# Fitting an antibody to the ribonuclease VapC

The target is VapC, a bacterial ribonuclease, and the binder is an antibody Fv.

Target sequence: MIVADTSVAVAGFARWHEWHAAARVALREGARLVAHSALETYSVLTRLPPPNRVSGVAVRDYLERSFSDSYLTLRPRDQRLLVPRLVELEVAGGAVYDALIALTAASAGASLLTCDRRARETYQRCGVDAHLLGR

Starting design: VH: QVQLQESGPGLVAPSQSLSITCTVSGFSSIFDTVNWVRQPPGKGLEWLGMILDGGLTKYNSALKSRLSISKDNSKSQVFLKMNSLHTDDTARYYCARSEASYIDYWGQGTTLTVSS VL: DIVLTQSPASLSASVGETVTITCRASGNIGSYLAWYQQKQGKSPQLLVYYASSLADGVPSRFSGSGSGTQYSLKINSLQPDDFGSYYCQHYLFTPRTFGGGTKLEIK

Computed backbone of the complex, before any changes:
């Protein structure tokens, strides 16, 4: 199972993105999405500067067409363990959302695709099998 | 059911290295963590370190230059290695599971004697 | 590193008595404290986590309390099976540390 992070989902929508073509291939090959990444994709695309800003309807339609399976989540019991684990991982601030995505993917036994080099340290700390897109 | 069992050499000479194996079963989550704890004869418990499911390790500050914790997921085994043994390293060595950061399951322990 | 100071180091008591063991932390540990019981020749067993929550199967005569830097384990109506050693441990962050232990002996 392959999971796309938010950076790959955004690249799969944004035709101007340098990784758009590679992201489209991953999505067509059945990459899954963590529920939090769907929310982040909506947030990122609807907040872009004006010539690139996307309507909420357009993002909804994109997510429905691209990710036909249910989104991945942590079980409620595992969700309660997330913050204790973040302390052990020494992950704080904005990086906590990258850790949630990574741990959700790892809990499902999935590999993670990303085009965000800045998330790499957090993914490595979480121990998810993460790969940069286009390599 | 969560189970942990330690196995080690029993007797080792000073200046040699220790390797103790913890065989685990019944771990159902990536939130399962293996801890190492030792207890010298007649003394208290000393936390040595831990390894998270993803492989990140943490160590006792005083001992970390001599300790290494690793694992082999294909064998469900966790390893404690300790270099430059002294007679003061004579102790019972435990592996133990934590999930929400506190230990809730302990192995039976294995005794290490460091003597010439 | 957080230092946990247990007192007393040893305690003699009779069956039926109530005893209290204390654990003082060198810094605030936010109730991230566990208590363990170790009977002679056996592995430790969890009694209490998060300062006051009883582990499954632990009799209600055990209770934990405290916050910040001061914590206690209380054992009401001691039974013969309660004699042994007791350890506190913090788990706020790493490294984890144990208290020095309290040996509870039959009088």
């Amino acid at each position: 199972m392959i999971v796309a992070d938010t950076s790959v989902a955004v690249a799969g929508f944004a035709r101007w993105h340098e990784w758009h073509a590679a992201a489209r291939v991953a999505l067509r090959e059945g990459a899954r999405l963590v529920a939090h990444s769907a929310l982040e994709t909506y947030s990122v695309l609807t907040r872009l500067p004006p010539p690139n800003r996307v309507s909420g309807v357009a993002v909804r339609d994109y997510l429905e067409r691209s990710f036909s399976d249910s989104y991945l989540t942590l079980r409620p019991r595992d969700q309660r363990l997330l913050v204790p684990r973040l302390v052990e991982l020494e992950v704080a601030g904005g990086a906590v959302y990258d850790a949630l995505i990574a741990l959700t993917a790892a809990s499902a036994g999935a590999s993670l695709l990303t085009c965000d080099r800045r998330a790499r340290e957090t993914y490595q700390r979480c121990g998810v099998d993460a790969h940069l897109l286009g390599r | 059911q969560v189970q942990l069992q330690e196995s080690g050499p029993g007797l080792v000479a000073p200046s040699q290295s220790l390797s103790i194996t913890c065989t685990v079963s019944g771990f159902s989550s990536i939130f399962d963590t293996v801890n190492w704890v030792r207890q010298p004869p007649g003394k208290g418990l000393e936390w040595l370190g831990m390894i998270l499911d993803g492989g990140l390790t943490k160590y006792n500050s005083a001992l970390k230059s001599r300790l290494s914790i690793s694992k082999d997921n294909s064998k469900s085994q966790v390893f404690l290695k300790m270099n430059s043994l002294h007679t003061d390293d004579t102790a019972r060595y435990y592996c133990a599971r934590s999930e929400a950061s506190y230990i809730d399951y302990w192995g039976q322990g294995t005794t290490l004697t460091v003597s010439s | 590193d957080i230092v946990l100071t247990q007192s007393p180091a040893s305690l003699s008591a009779s069956v039926g008595e109530t005893v209290t063991i204390t654990c003082r932390a060198s810094g605030n540990i936010g109730s991230y404290l566990a208590w363990y019981q170790q009977k002679q020749g056996k592995s430790p067993q969890l009694l209490v986590y998060y300062a006051s929550s009883l582990a499954d199967g632990v009799p209600s005569r055990f209770s934990g309390s405290g916050s910040g830097t001061q914590y206690s384990l209380k054992i009401n109506s001691l039974q013969p099976d309660d004699f042994g050693s007791y350890y506190c441990q913090h788990y706020l962050f790493t490294p984890r540390t144990f208290g020095g232990g309290t040996k509870l002996e039959i009088k």

Binder residues carry H: for the heavy chain or L: for the light, numbered sequentially along each chain rather than by an antibody scheme. Residues without a prefix belong to the target. All structures and binding effects here are computed, not measured.

The starting design sits on a mostly helical surface. In CDR-H1, H:Ile30 and H:Phe31 rest on a leucine-rich patch, while their backbones and H:Thr33 hydrogen-bond to Arg85. CDR-H2 covers Leu89 and reaches Glu90, and both CDR3 loops meet Glu88. Each round makes substitutions in the working design, the best so far, and is compared with it.

## Round 1

Q: Is H:p.Ser29Tyr + H:p.Ile30Pro predicted to bind better, worse or the same?

A: Far worse. H:Ser29 only brushes Arg75 and Asp78, but H:Ile30 packs against Leu103, Ala106 and Ser107 and bonds to Arg85 through its backbone. Proline may distort this loop and tyrosine may crowd it, though the variant has no reliable pose to check.

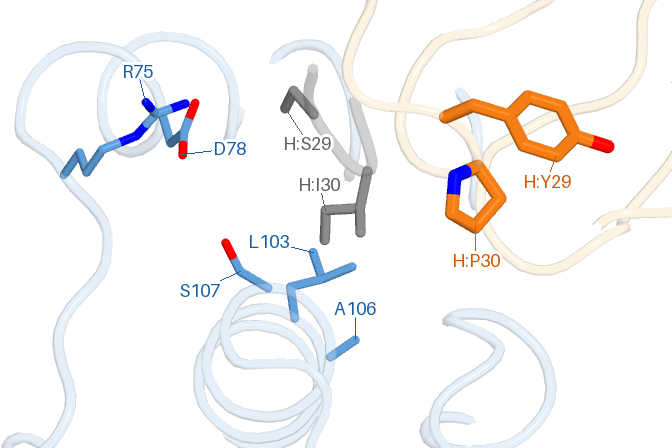
H:p.Ser29Tyr + H:p.Ile30Pro laid onto the earlier pose near Arg75, Asp78 and Leu103, with old side chains gray, new ones orange and target residues blue. Each close-up shows one of several predicted models, with close polar atoms joined by dashes; some don't hold up in repeat predictions, and the text doesn't count them.

## Round 2

Q: Does H:p.Asp32Glu + H:p.Glu99Ala gain or lose predicted affinity?

A: It gains, and becomes the working design. Position 32 grazes Arg85 with either acid. In CDR-H3, H:Ala99 gives up glutamate's salt bridge to Arg77 but still touches Leu81. A small nonpolar residue may suit that leucine better, but the contacts don't clearly explain the gain.

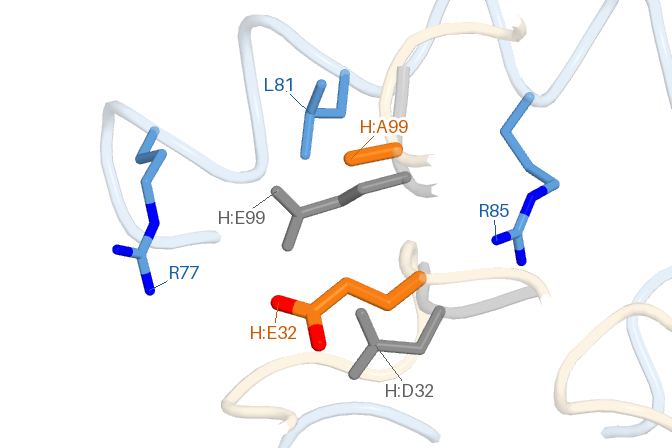
H:p.Asp32Glu + H:p.Glu99Ala beside Arg77, Leu81 and Arg85.

## Round 3

Q: Does H:p.Ser29Gln + H:p.Leu56Phe hurt predicted binding?

A: Yes, badly. H:Ser29 hydrogen-bonds to Asp78 in the working design, whereas glutamine bonds to Arg85 through its backbone. H:Phe56 keeps Leu89 and adds Glu90 and Arg125. Despite new contacts elsewhere, H:Ser28 loses its backbone bond to Arg75, and H:Ile30 leaves Leu103 and Ser107, suggesting that CDR-H1 is unseated.

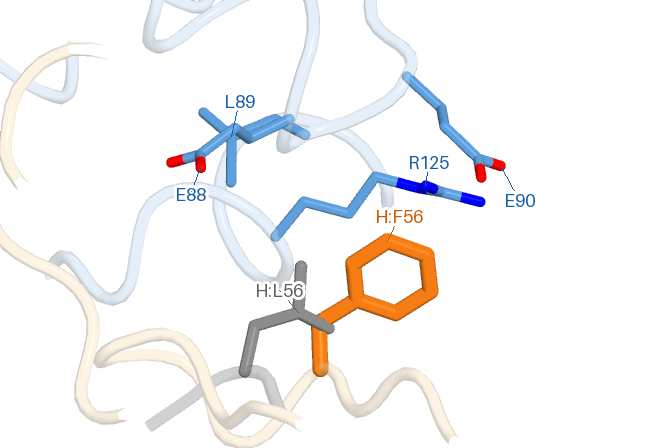
H:p.Leu56Phe with Glu88, Leu89, Glu90 and Arg125.

## Round 4

Q: How is predicted binding affected by H:p.Leu52Glu + H:p.Ala99Leu?

A: Very negatively, and no dependable pose emerges. H:Leu52 in CDR-H2 lies against Glu88 and Leu89, so glutamate would put a negative charge beside an acid and a greasy side chain. Leucine could also be too bulky where H:Ala99 meets Leu81.

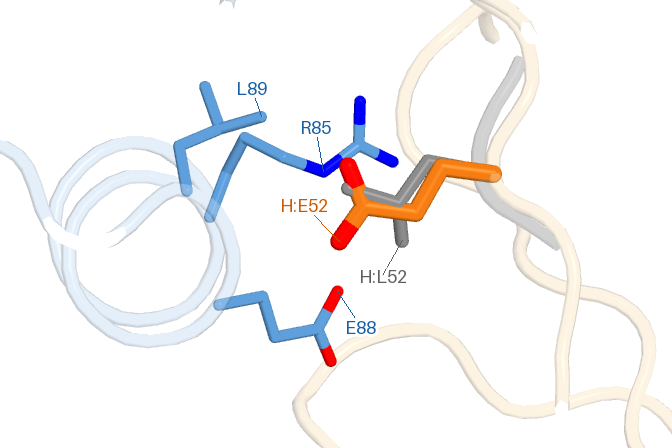
H:p.Leu52Glu near Arg85, Glu88 and Leu89.

## Round 5

Q: Is H:p.Phe31Ile + H:p.Gly54Gln bad news for predicted binding?

A: Yes, it suffers greatly. The H:Phe31 ring spans Leu74, Asp78, Leu81, Leu82, Arg85 and Leu103, of which isoleucine keeps only Leu81 and Arg85. H:Gln54 bonds to Arg85 and packs against Leu89, Leu103 and Cys126, where glycine hardly made contact. That apparently cannot offset the emptier patch and the loss of H:Ile30's bond to Arg85.

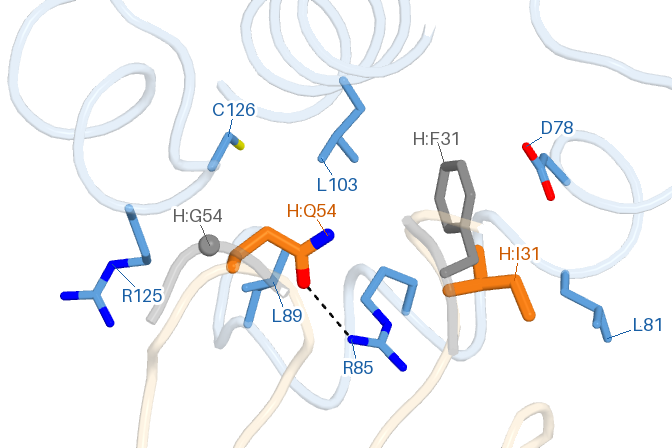
H:p.Phe31Ile + H:p.Gly54Gln among Asp78, Leu81, Arg85, Leu89, Leu103 and Cys126.

## Round 6

Q: Is L:p.Arg96Tyr better, worse or the same for predicted binding?

A: Better, and it is carried forward. This CDR-L3 substitution trades a salt bridge with Glu88 for a glancing contact, while H:Ala100 settles against Pro84. Arginine is costly to pull out of water, which may outweigh its charge pairing here.

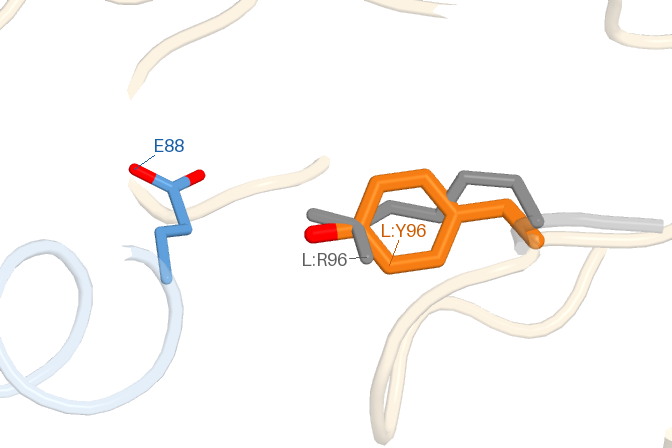
L:p.Arg96Tyr next to Glu88.

## Round 7

Q: Does H:p.Ser28Asn + H:p.Ser29Leu gain or lose predicted affinity?

A: It loses a great deal, and its pose is uncertain. H:Ser28 bonds to Arg77 and, through its backbone, to Arg75, while H:Ser29 bonds to Asp78. Leucine has no hydroxyl to offer, and larger side chains may not fit this polar edge.

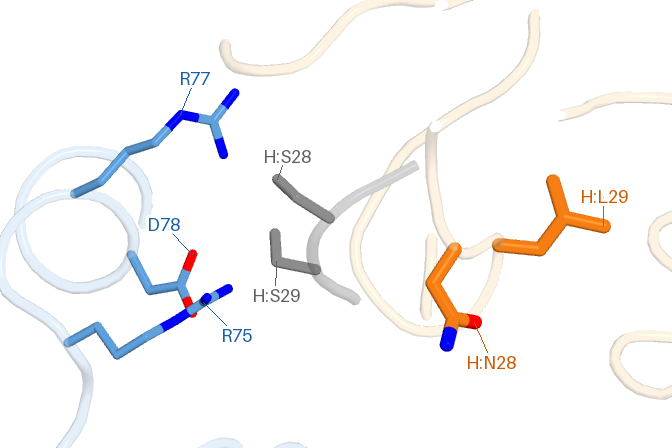
H:p.Ser28Asn + H:p.Ser29Leu laid onto the earlier pose beside Arg75, Arg77 and Asp78.

## Round 8

Q: Does H:p.Ser101Gly + L:p.Thr94Pro hurt predicted binding?

A: No, it helps, and both join the working design. Glycine gives up H:Ser101's hydrogen bond to Glu88, but L:Pro94 packs against that residue, where threonine had no steady contact. L:Tyr96 now bonds to Glu88, and H:Lys58 to its backbone. The pair seems to make a snugger cradle for the glutamate.

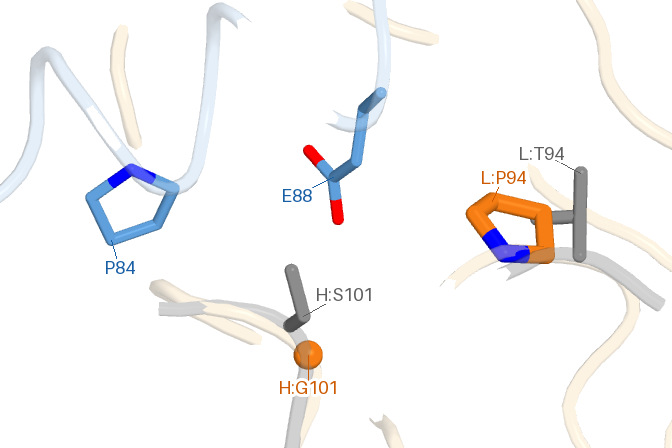
H:p.Ser101Gly + L:p.Thr94Pro around Pro84 and Glu88.

## Round 9

Q: How does H:p.Ser29Gln + H:p.Thr33Ser affect predicted binding?

A: Negatively. H:Ser33 preserves threonine's bond to Arg85, but H:Gln29 again swaps Asp78 for a backbone bond to Arg85. As in round 3, H:Ser28 releases Arg75 and H:Ile30 leaves Leu103. The backbone bond to Arg85 also shifts from H:Phe31 to H:Glu32. The recurring losses cast suspicion on glutamine.

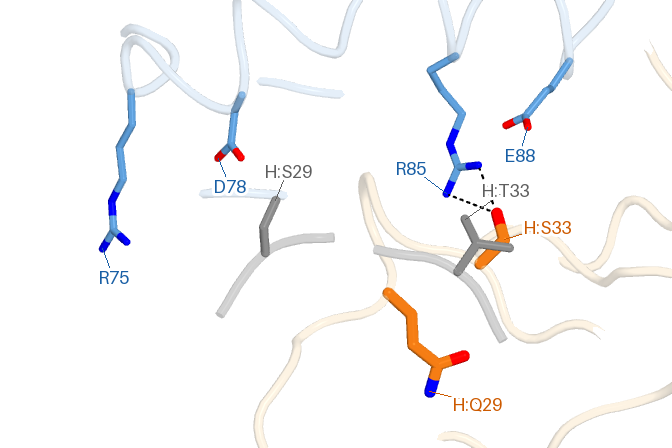
H:p.Ser29Gln + H:p.Thr33Ser with Arg75, Asp78, Arg85 and Glu88.

## Round 10

Q: Is H:p.Asp53Asn + L:p.Tyr96Arg bad news for predicted binding?

A: Yes, very bad. Arginine restores the Glu88 salt bridge in place of tyrosine's hydrogen bond, and the result agrees with round 6. Position 53 only skims Arg85 either way, although removing a negative charge near that arginine could contribute.

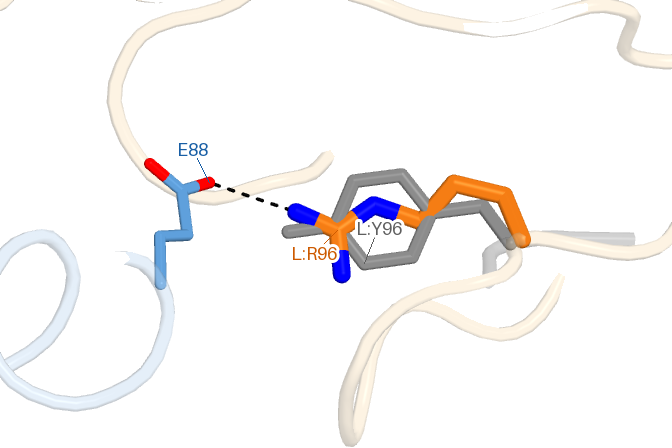
L:p.Tyr96Arg facing Glu88.

## Round 11

Q: Is H:p.Leu56Thr + L:p.Pro94Glu predicted to bind better, worse or the same?

A: Much worse. H:Leu56 packs against Leu89 and L:Pro94 against Glu88, and both replacements barely reach those partners. Threonine is probably too short, and the new glutamate may be repelled by Glu88.

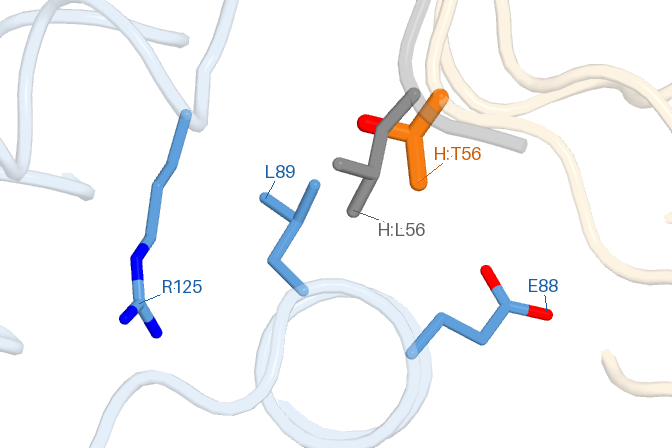
H:p.Leu56Thr near Glu88, Leu89 and Arg125.

## Round 12

Q: Does H:p.Phe31Tyr + H:p.Leu56Tyr gain or lose predicted affinity?

A: It loses heavily. H:Tyr31 bonds to the Asp78 backbone and keeps most of phenylalanine's contacts, but drops Leu74. H:Tyr56 retains Leu89, adds Arg125 and bonds to Glu90. Elsewhere, H:Ser28 loses Arg75, H:Ile30 loses Ala106, and H:Lys58 loses its bond to the Glu88 backbone.

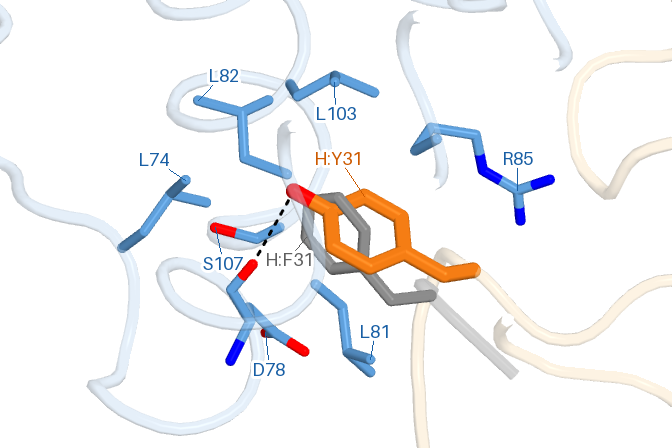
H:p.Phe31Tyr among Leu74, Asp78, Leu81, Leu82, Arg85 and Leu103.

## Round 13

Q: Does H:p.Leu56Tyr alone hurt predicted binding?

A: No, it is essentially unchanged, and the working design keeps leucine. Tyrosine again covers Leu89 and Arg125 and bonds to Glu90, perhaps offsetting H:Lys58's lost bond to Glu88. This points to H:Tyr31 as the problem in round 12, probably because its hydroxyl fits poorly among the leucines.

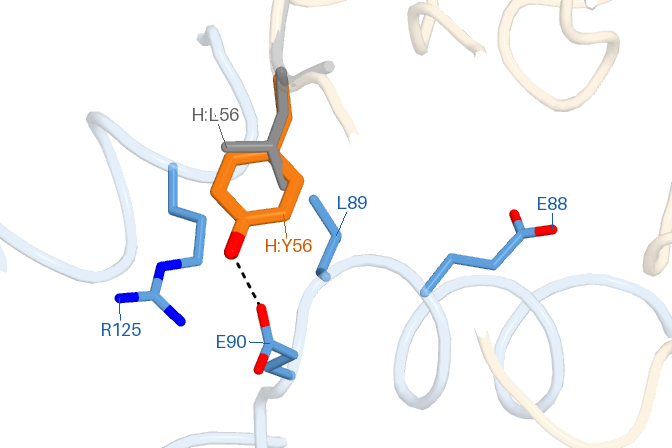
H:p.Leu56Tyr with Glu88, Leu89, Glu90 and Arg125.

## Round 14

Q: What does H:p.Ile30Thr + H:p.Met50Leu do to predicted binding?

A: It weakens it. H:Thr30 keeps the backbone bond to Arg85 but loses isoleucine's packing against Leu103, Ala106 and Ser107. H:Leu50 scarcely reaches Glu88, which methionine lay against, and H:Leu56 slides from Leu89 to Arg125. Both replacements seem to leave gaps.

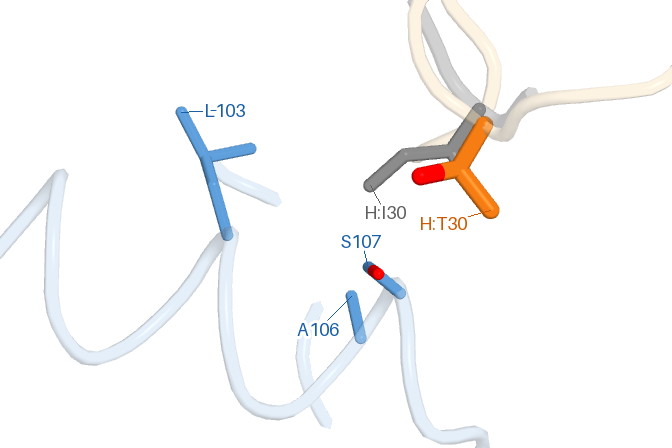
H:p.Ile30Thr beside Leu103, Ala106 and Ser107.

## Round 15

Q: Is H:p.Ser28Ala + H:p.Phe31Tyr bad news for predicted binding?

A: Yes, it falls sharply, with no trustworthy pose. H:Ser28 holds Arg75 through its backbone, which alanine could in principle also do. Tyrosine in H:Phe31's leucine-lined site is the likelier cause, given rounds 12 and 13.

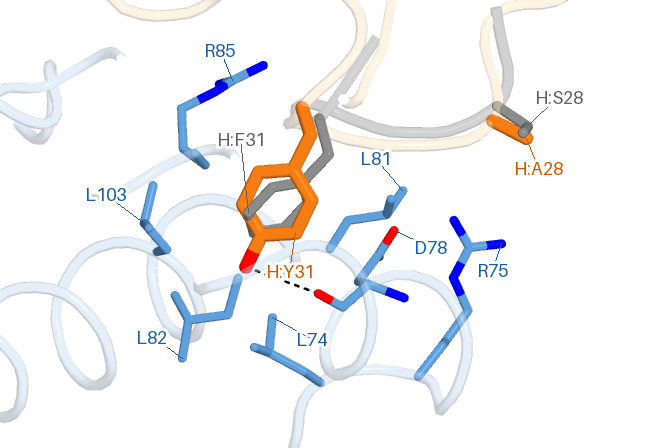
H:p.Ser28Ala + H:p.Phe31Tyr near Leu74, Arg75, Asp78, Leu82 and Leu103.

## Round 16

Q: Is L:p.Pro94Ser + L:p.Tyr96Asp better, worse or the same for predicted binding?

A: Worse. Serine only grazes Glu88, where proline packed, and aspartate loses tyrosine's hydrogen bond while probably repelling the glutamate. L:Phe93 picks up Val87, but H:Leu56 leaves Leu89 and H:Ala99 leaves Leu81.

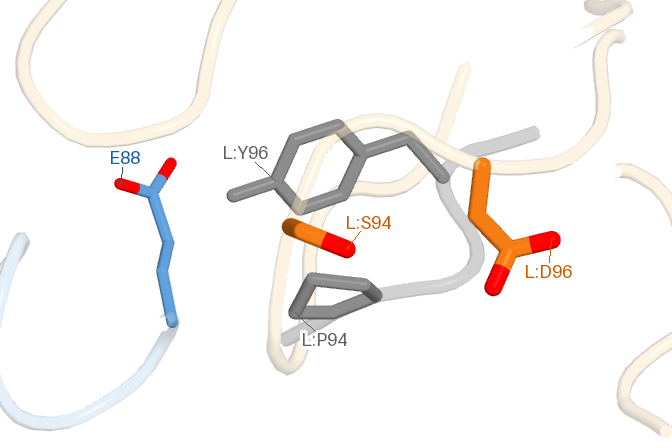
L:p.Pro94Ser + L:p.Tyr96Asp beside Glu88.

## Round 17

Q: Does H:p.Glu32Trp + H:p.Lys58Tyr gain or lose predicted affinity?

A: It loses a lot, and cannot be placed with confidence. H:Lys58 bonds to the Glu88 backbone and forms a salt bridge with Glu90, which tyrosine cannot reproduce. H:Glu32 hardly touches Arg85, but tryptophan's bulk could disturb CDR-H1.

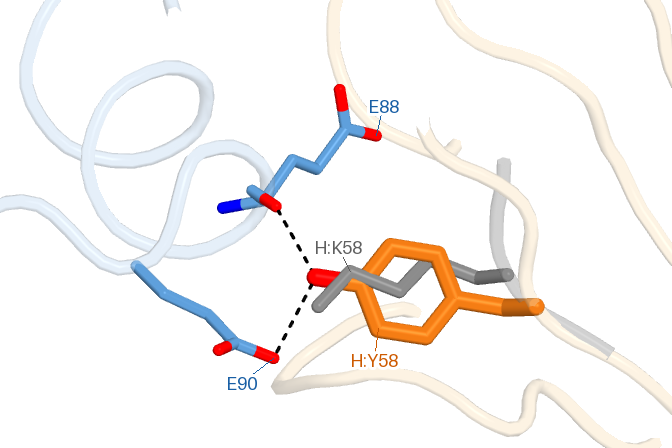
H:p.Lys58Tyr near Glu88 and Glu90.

## The final design

The best design comes from round 8 and carries H:p.Asp32Glu + H:p.Glu99Ala + H:p.Ser101Gly + L:p.Thr94Pro + L:p.Arg96Tyr. It is predicted to bind far better than the start, with a confidently modelled interface.

Final sequence: VH: QVQLQESGPGLVAPSQSLSITCTVSGFSSIFETVNWVRQPPGKGLEWLGMILDGGLTKYNSALKSRLSISKDNSKSQVFLKMNSLHTDDTARYYCARSAAGYIDYWGQGTTLTVSS VL: DIVLTQSPASLSASVGETVTITCRASGNIGSYLAWYQQKQGKSPQLLVYYASSLADGVPSRFSGSGSGTQYSLKINSLQPDDFGSYYCQHYLFPPYTFGGGTKLEIK

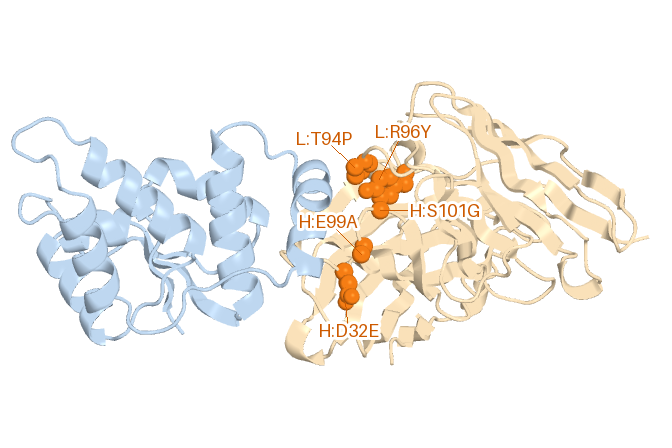
The final complex, with the target pale blue, the binder pale orange and side chains that differ from the start as orange spheres.

## What VapC wants from a binder

The predictions favor hydrophobic side chains on the leucine patch: H:Phe31 among Leu74, Leu81, Leu82 and Leu103, with H:Ile30 alongside. They favor small serines at H:28 and H:29 by Arg75 and Asp78, and hydrogen bonds to Arg85 from the CDR-H1 backbone and H:Thr33.

Around Glu88 they favor uncharged neighbors: H:Met50, H:Leu52, L:Pro94 and the hydrogen-bonding L:Tyr96, with small residues at H:99 and H:101. Leu89 suits leucine or tyrosine at H:56, and H:Lys58 supplies a positive charge for Glu90. Most of these preferences rest on paired substitutions, so individual contributions are uncertain.

The predictions argue against enlarging the serines, shrinking the hydrophobic anchors, adding a hydroxyl at H:31 or placing acids near Glu88. They also discourage keeping a salt bridge for its own sake, since the final design gives up those to Arg77 and Glu88.